# Shaping an antibody against endopeptidase La

A lone histidine sits on a strand of this site on endopeptidase La, among acidic side chains and nonpolar patches. What should an antibody Fv offer such a surface?

Target: MHIHFPAGAVPKDGPSAGVTMTTALASLLSGRQVRTDVAMTGEVSLTGRVLPIGGVKQKLLAAHRAGITTVVIPKRNEPDLDDVPAEILEKLEIHPVTDVRQVLEIALSSADVPVTAAA

Starting antibody: VH: QVQLQQWGAGLLKPSETLSLTCAVYGGSVRRRSWSWIRQPPGKGLEWIGEIDPFLKTNYNPSLKSRVTMSVDTSKNQFSLKVSSVTAADTAVYFCARHLSPGGAMNVWGKGTTVTVSS VL: QSVLTQPPSASGTPGQRVSISCSGSSSNIGDNRVWWYQQLPGTAPKLLIFYNNKRPSGVPDRFSGSKSGTSASLAISGLRSEDEADYYCAAYDKSLKAIVFGTGTKVTVL

Computed backbone of the complex, before any changes:
């Protein structure tokens, strides 16, 4: 008997979590606030690597329209910035990152009022 | 529009500590990355170091043992110290704001001339 | 020793195109974005180009940048007398963990 598995059934490199969800959990556990002036995108691997995503240009444009000044993107998405107008790029502080700890360092405030435990 | 105003002692003796300050107007010192850059007379630009919004520093390896950068949040300023100066530290020193960490610097101070006498 | 090498000078007459090369390595230009500065005599550097070929607001479109492999180039088309300045390329170098500047090019308008 010959069993055949499709190529699409191969497990991915660990389960992924969004950087937004990971940051929210880290905020809750640490008591540090998430900065409201930071936008972030990306997926996090089991080893804490920040993985590339689609639609970076659209997400940067949306962040800019929302008045957001700091944006965290996966390092592997940095080439996608070639499609973003220079006038938008110069108004945003863009942090290309490779590790979830870098996301937390940017997105969690060390100087703001601690998050009150609501749980 | 962000503007930078810089100052510090312009004449030093060998072995003294160079101390420069850069005040930030129209923005927050805690929201960007900041650098110091120097230019010896008639020579090119040399990057000294960068401090990020979380106060992490990165220094030019050739200067790392003598350089300290810091931020004063209450005064909205950042500073440079270079210890044990020699004539080789004679230069114009500039402060600058980064667009992003480790990247291009888009706002510059006017420069401070520092001379180390013999 | 400088990590990014530029020609020490370049010249042209008004209206001509001048190009300035910047030679680096895989640890800087090869892996990272390149930017360019203009420095008028007695002034601080001004950002001309970032992200290899993007112009900040207020920089004329006659300034253009490009990158290929471990080298980059700045071109000034329609050269004007006010373009007489020193020009520096710059990039992050991952081996040094430092920002490095090119050796500088003095552009003279004849």
């Amino acid at each position: 008997m010959h069993i055949h598995f499709p190529a699409g059934a191969v497990p991915k490199d660990g389960p992924s979590a969004g950087v937004t969800m990971t940051t929210a959990l880290a905020s809750l556990l640490s008591g540090r606030q998430v900065r409201t002036d930071v936008a972030m995108t990306g997926e996090v691997s089991l080893t804490g690597r920040v993985l590339p995503i689609g639609g970076v240009k659209q997400k940067l444009l949306a962040a800019h329209r929302a008045g957001i000044t700091t944006v965290v993107i996966p390092k592997r998405n940095e080439p996608d910035l070639d499609d973003v107008p220079a006038e938008i790029l110069e108004k945003l502080e863009i942090h290309p990152v490779t590790d979830v700890r870098q996301v937390l360092e940017i997105a969690l405030s060390s100087a703001d009022v601690p998050v009150t435990a609501a749980a | 529009q962000v503007q930078l105003q810089q100052w510090g002692a312009g004449l030093l003796k060998p072995s003294e500590t160079l101390s420069l300050t850069c005040a930030v107007y129209g923005g927050s010192v805690r929201r960007r990355s900041w650098s110091w850059i120097r230019q010896p007379p008639g020579k090119g630009l040399e990057w000294i170091g960068e401090i990020d919004p979380f106060l992490k520093t990165n220094y030019n390896p050739s200067l790392k043992s003598r350089v300290t950068m810091s931020v004063d949040t209450s005064k909205n300023q950042f500073s440079l110290k270079v210890s044990s100066v020699t004539a080789a530290d004679t230069a114009v020193y500039f402060c600058a704001r980064h667009l992003s960490p480790g990247g291009a610097m888009n706002v510059w101070g006017k420069g401070t001339t520092v001379t180390v006498s013999s | 020793q400088s990590v990014l090498t530029q020609p020490p000078s370049a010249s042209g007459t008004p209206g001509q195109r001048v190009s300035i090369s910047c030679s680096g390595s895989s640890s800087n230009i090869g892996d990272n974005r390149v930017w360019w500065y203009q420095q008028l005599p007695g002034t601080a550097p001004k950002l001309l180009i970032f992200y290899n070929n993007k112009r900040p607001s207020g920089v004329p479109d006659r300034f253009s940048g490009s990158k290929s492999g471990t080298s980059a180039s700045l071109a000034i088309s329609g050269l004007r007398s006010e373009d007489e300045a020193d020009y520096y390329c710059a990039a992050y170098d991952k081996s040094l963990k430092a920002i490095v500047f090119g050796t500088g090019t003095k552009v003279t308008v004849l």

The structures are models, and every effect on binding is a computed estimate that no experiment has checked. H: and L: mark the antibody's heavy and light chains, and target residues have no prefix. Numbering is sequential along each chain. Each mutant is compared with the baseline, the best design so far.

## H:G103H

H:Gly103 in CDR-H3 has no steady target contact, so what would a histidine add? The prediction is essentially unchanged. Histidine hydrogen-bonds to Glu78 without evident benefit, and glycine stays.

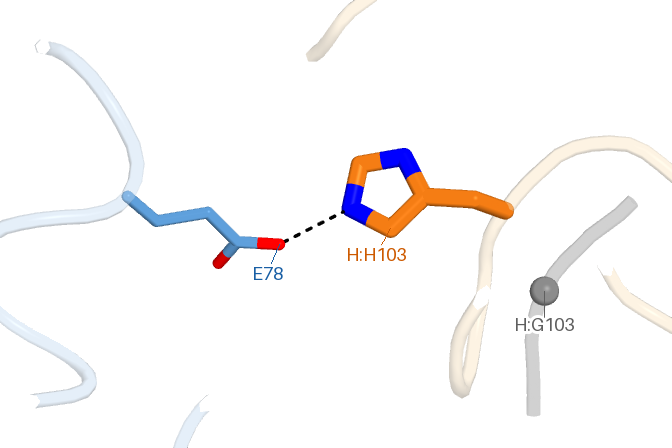
H:G103H beside Glu78, with the old residue gray, the new one orange and target residues blue. These views use one predicted model apiece and draw its polar contacts as dashes; the text follows the consensus of the predictions, so the two can differ.

## L:Y51M

L:Tyr51 in CDR-L2 rests against Leu81 and Leu89. How does methionine compare? It brings a predicted gain and enters the baseline. It keeps both leucine contacts and also reaches Asp82, perhaps because this patch suits a nonpolar side chain without tyrosine's hydroxyl.

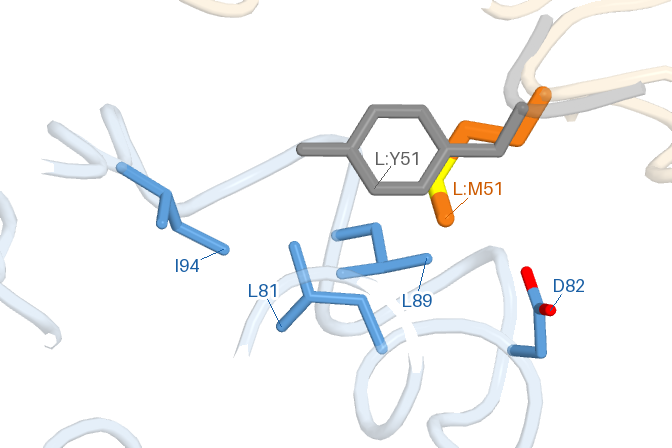
L:Y51M with Leu81, Asp82, Leu89 and Ile94.

## H:R30N, H:S33Y and L:F50Y

H:Arg30 and H:Ser33 in CDR-H1 lack steady contacts, while framework residue L:Phe50 meets Ala86 and Leu89. What if all three change? The result is a predicted loss. L:Tyr50 hydrogen-bonds to the Ala86 backbone, but the antibody shifts, and the H:Arg31 salt bridge to Asp37 is among the contacts lost. No single swap can be blamed.

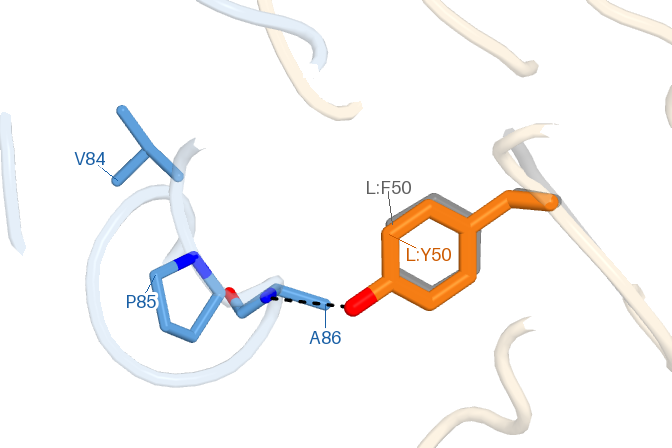
L:F50Y near Val84, Pro85 and Ala86, with the old binder overlaid on the new pose.

## H:K56E

H:Lys56 in CDR-H2 pairs with Glu105 in the starting design but has no steady partner in the baseline. Does its charge matter? Reversing it causes a large predicted loss, and the antibody cannot be placed reliably. Repulsion from Glu105 is a plausible cause.

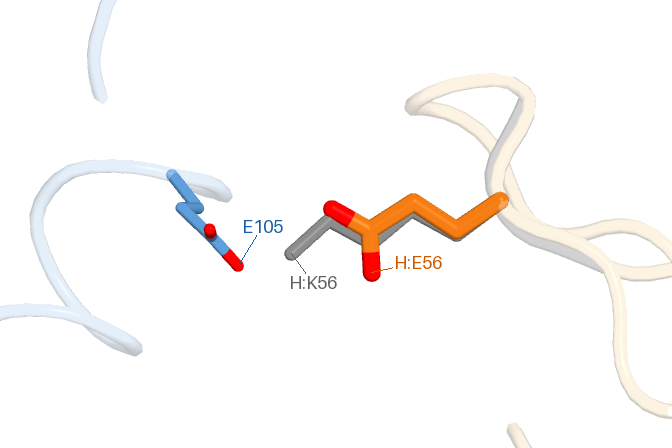
H:K56E near Glu105, with the mutant overlaid on the earlier pose.

## H:K56E, L:G30R and L:M51Y

What if that reversal comes with arginine for L:Gly30, which has no steady contact from CDR-L1, and tyrosine for L:Met51, which touches Leu81, Asp82 and Leu89? The predicted loss is again large and the placement uncertain. H:K56E alone could account for it.

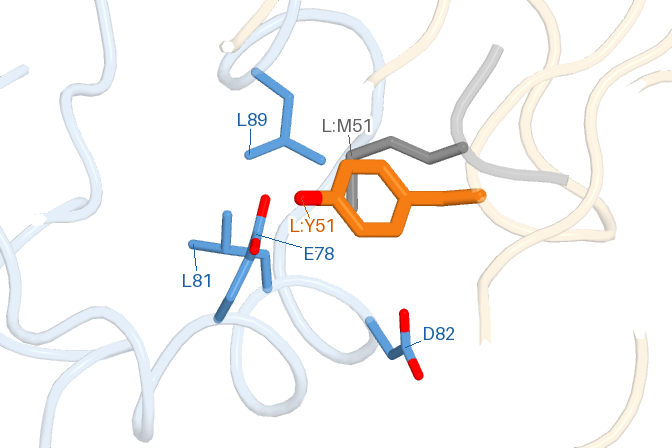
L:M51Y with Glu78, Leu81, Asp82 and Leu89.

## H:P53V

H:Pro53 in CDR-H2 makes no lasting contact. Would valine behave differently? A predicted gain follows, and the swap is kept. Valine lies against His95, the site's lone histidine, probably giving its ring a nonpolar surface to rest on.

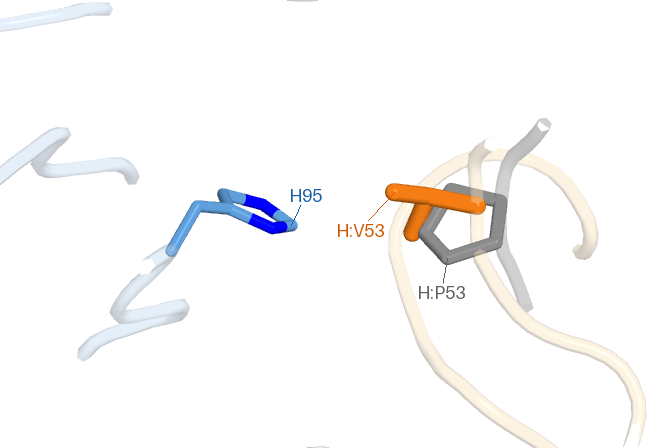
H:P53V beside His95, with the old binder overlaid on the new pose.

## H:R97N, H:L99Y and L:R33H

In CDR-H3, H:Arg97 grazes Glu90, and H:Leu99 grazes Leu89 and Glu90. L:Arg33 in CDR-L1 hydrogen-bonds to the Glu78 backbone and forms a salt bridge with Asp82. What does replacing them do? It produces a predicted loss. H:Tyr99 hydrogen-bonds to the Glu90 backbone, but L:His33 manages only a hydrogen bond to Asp82. Removing two positive charges near acids may outweigh the new contacts.

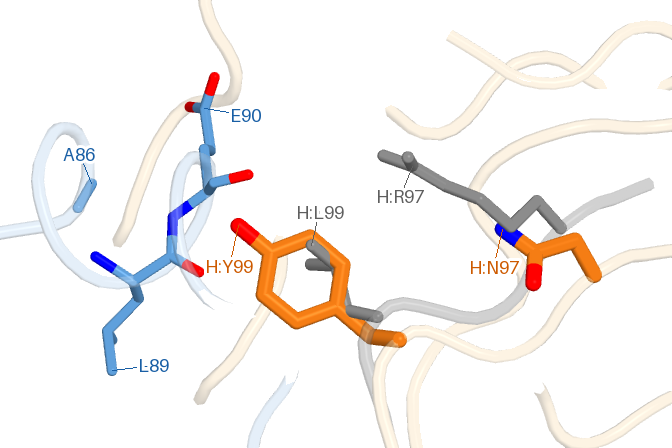
H:L99Y and H:R97N with Ala86, Leu89 and Glu90.

## H:R31W, H:R32I and H:F54T

In CDR-H1, H:Arg31 pairs with Asp37, and H:Arg32 contacts Leu92 and Glu93. H:Phe54 in CDR-H2 covers Gln102, Glu105 and Ile106. How does this triple mutant fare? Its predicted loss is large. The antibody shifts, the Asp37 bridge disappears and H:Thr54 finds no steady partner. Lost charge and lost packing could both contribute.

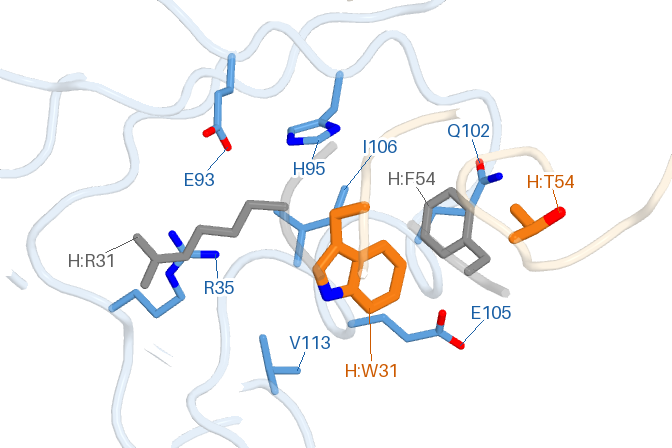
H:R31W and H:F54T amid Arg35, Glu93, His95, Gln102, Glu105 and Ile106.

## H:R32K

H:Arg32 hydrogen-bonds to the Leu92 backbone and leans on Glu93. Can lysine stand in? Neither gain nor loss is predicted, so arginine remains. Lysine keeps only the Glu93 contact, and new CDR-H3 contacts with Leu81 and Ile94 may compensate.

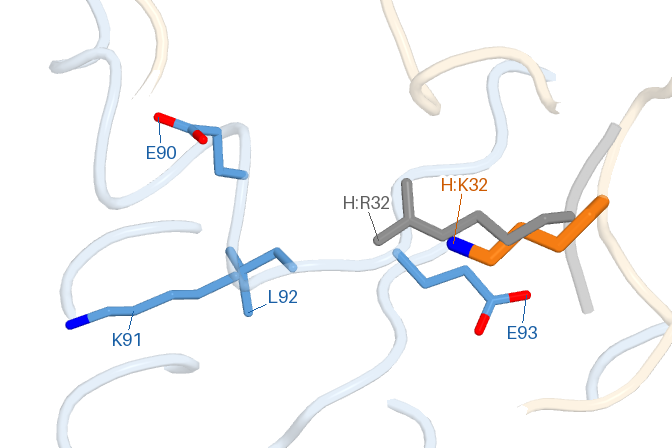
H:R32K with Glu90, Lys91, Leu92 and Glu93.

## L:R33S

L:Arg33 holds both Asp82 and the Glu78 backbone. What happens with serine there? The model predicts a large loss. Serine retains neither contact, presumably because it is too short and carries no charge.

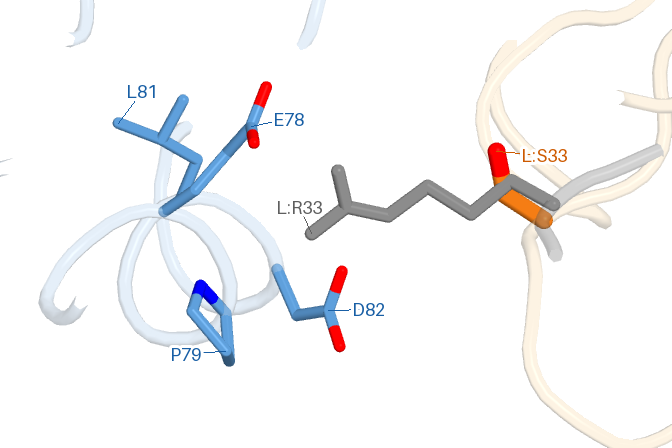
L:R33S with Glu78, Pro79, Leu81 and Asp82.

## H:V53S

H:Val53 sits against His95. Would serine serve? This swap gives a predicted loss. Serine only brushes the ring, which suggests that valine's advantage over both serine and proline lies in its packing.

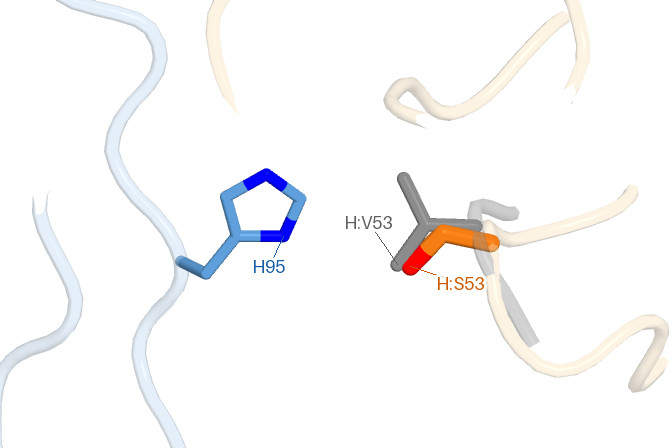
H:V53S beside His95.

## H:R31F

H:Arg31 bridges to Asp37 and touches Glu93, but also lies against the like-charged Arg35. How would a neutral ring do? The prediction holds about level, and the baseline stands. Phenylalanine meets Arg35 and Ile106, and its backbone hydrogen-bonds to His95, apparently offsetting the missing bridge.

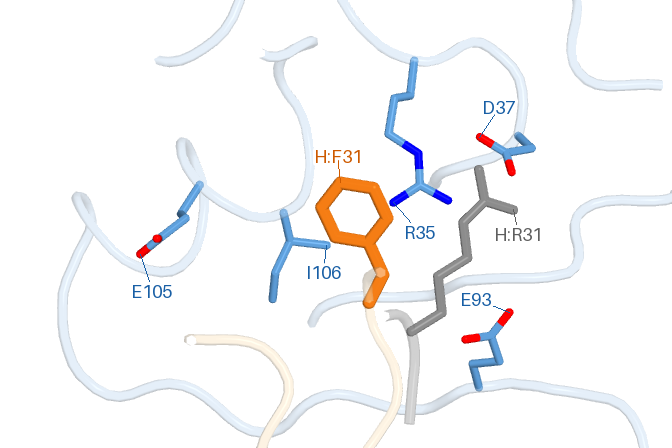
H:R31F with Arg35, Asp37, Glu93, Glu105 and Ile106.

## H:R31E

With H:Arg31 set among Arg35, Asp37 and Glu93, what about the opposite charge? Here a loss is predicted. Glutamate pairs with Arg35 but sits close to both acids, probably trading one repulsion for two.

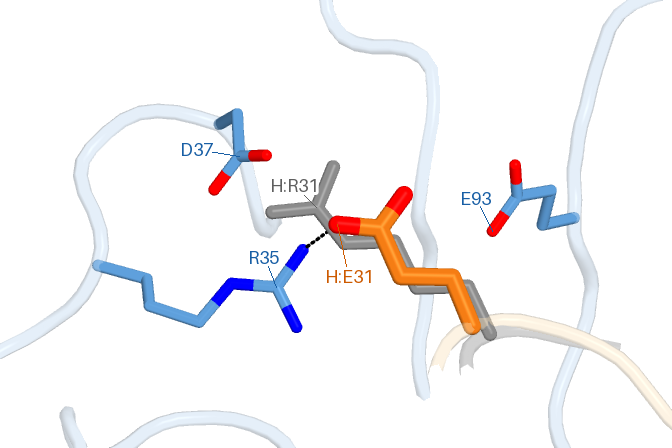
H:R31E with Arg35, Asp37 and Glu93.

## H:S100L, H:G103H and L:M51F

H:Ser100 and H:Gly103 in CDR-H3 lack steady contacts, while L:Met51 touches Leu81, Asp82 and Leu89. What do three larger side chains do? Together they yield a predicted gain and join the baseline. H:Leu100 nestles against Leu81, Ile94 and Pro96, H:His103 hydrogen-bonds to Glu78, and L:Phe51 meets Leu81 and Leu89. Burying more nonpolar surface may help, though this mutant cannot divide the credit.

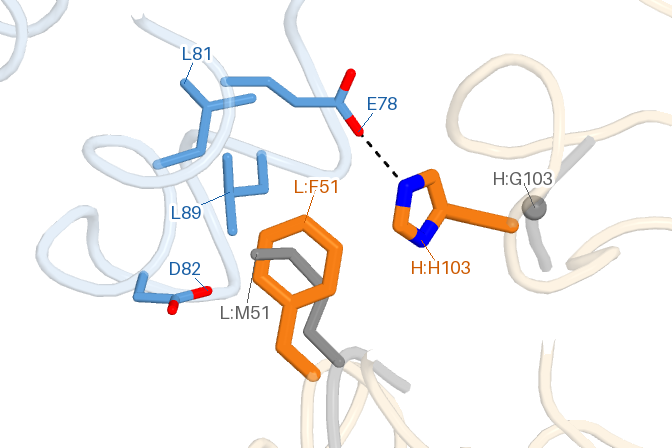
L:M51F and H:G103H with Glu78, Leu81, Asp82 and Leu89.

## H:L100S

H:Leu100 now covers Leu81, Ile94 and Pro96. What if it alone returns to serine? A predicted loss results. Serine hydrogen-bonds to the Ile94 backbone but gives up the packing. Leucine therefore contributes in its own right, most likely by shielding this patch from water.

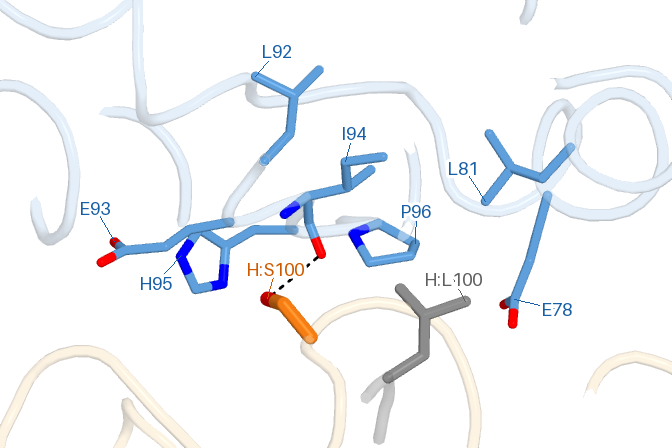
H:L100S amid Leu81, Ile94, His95 and Pro96.

## H:R31Y, H:F54K and H:L99H

H:Arg31 pairs with Asp37, H:Phe54 lies over Gln102, Glu105 and Ile106, and H:Leu99 skims Leu89 and Glu90. Where do these swaps lead? They lead to a large predicted loss. H:Tyr31 and H:His99 form hydrogen bonds, but H:Lys54 hardly reaches the target, and H:Val53 leaves His95. Since position 31 tolerates phenylalanine, suspicion falls on losing the ring at 54, although that change is never tested alone.

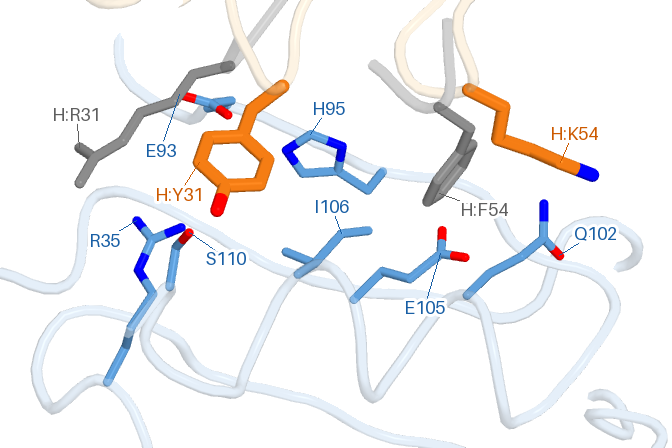
H:R31Y and H:F54K amid Arg35, Glu93, His95, Gln102, Glu105 and Ile106.

## What the target asks of a binder

The best design overall carries H:P53V, H:S100L, H:G103H and L:Y51F, for a large predicted gain over the start.

Final antibody: VH: QVQLQQWGAGLLKPSETLSLTCAVYGGSVRRRSWSWIRQPPGKGLEWIGEIDVFLKTNYNPSLKSRVTMSVDTSKNQFSLKVSSVTAADTAVYFCARHLLPGHAMNVWGKGTTVTVSS VL: QSVLTQPPSASGTPGQRVSISCSGSSSNIGDNRVWWYQQLPGTAPKLLIFFNNKRPSGVPDRFSGSKSGTSASLAISGLRSEDEADYYCAAYDKSLKAIVFGTGTKVTVL

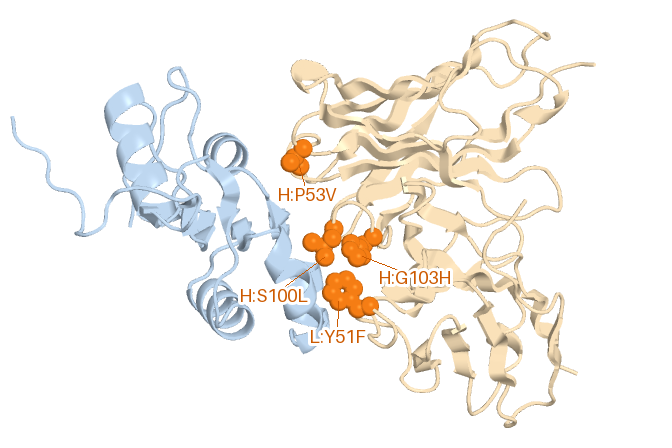
The final complex, with the target pale blue, the binder pale orange and side chains that differ from the start as orange spheres.

The predictions favor nonpolar side chains over the target's strand and neighboring helices: valine at H:53 against His95, and leucine at H:100 against Leu81, Ile94 and Pro96. Methionine or phenylalanine at L:51 covers Leu81 and Leu89. Phenylalanine at L:50 and H:54 also looks worth keeping, on evidence from combined swaps only.

Around this packing, they favor positive charge facing the acids, most clearly L:Arg33 at Glu78 and Asp82. L:Lys54 and L:Ser57 supply further modeled hydrogen bonds but are never varied. There is some freedom at H:31, which accepts arginine or phenylalanine, and at H:32, which accepts arginine or lysine.

The predictions disfavor glutamate at H:31 or H:56, and serine at H:53, H:100 or L:33. An added hydrogen bond need not bring a predicted gain, especially when it displaces nonpolar packing.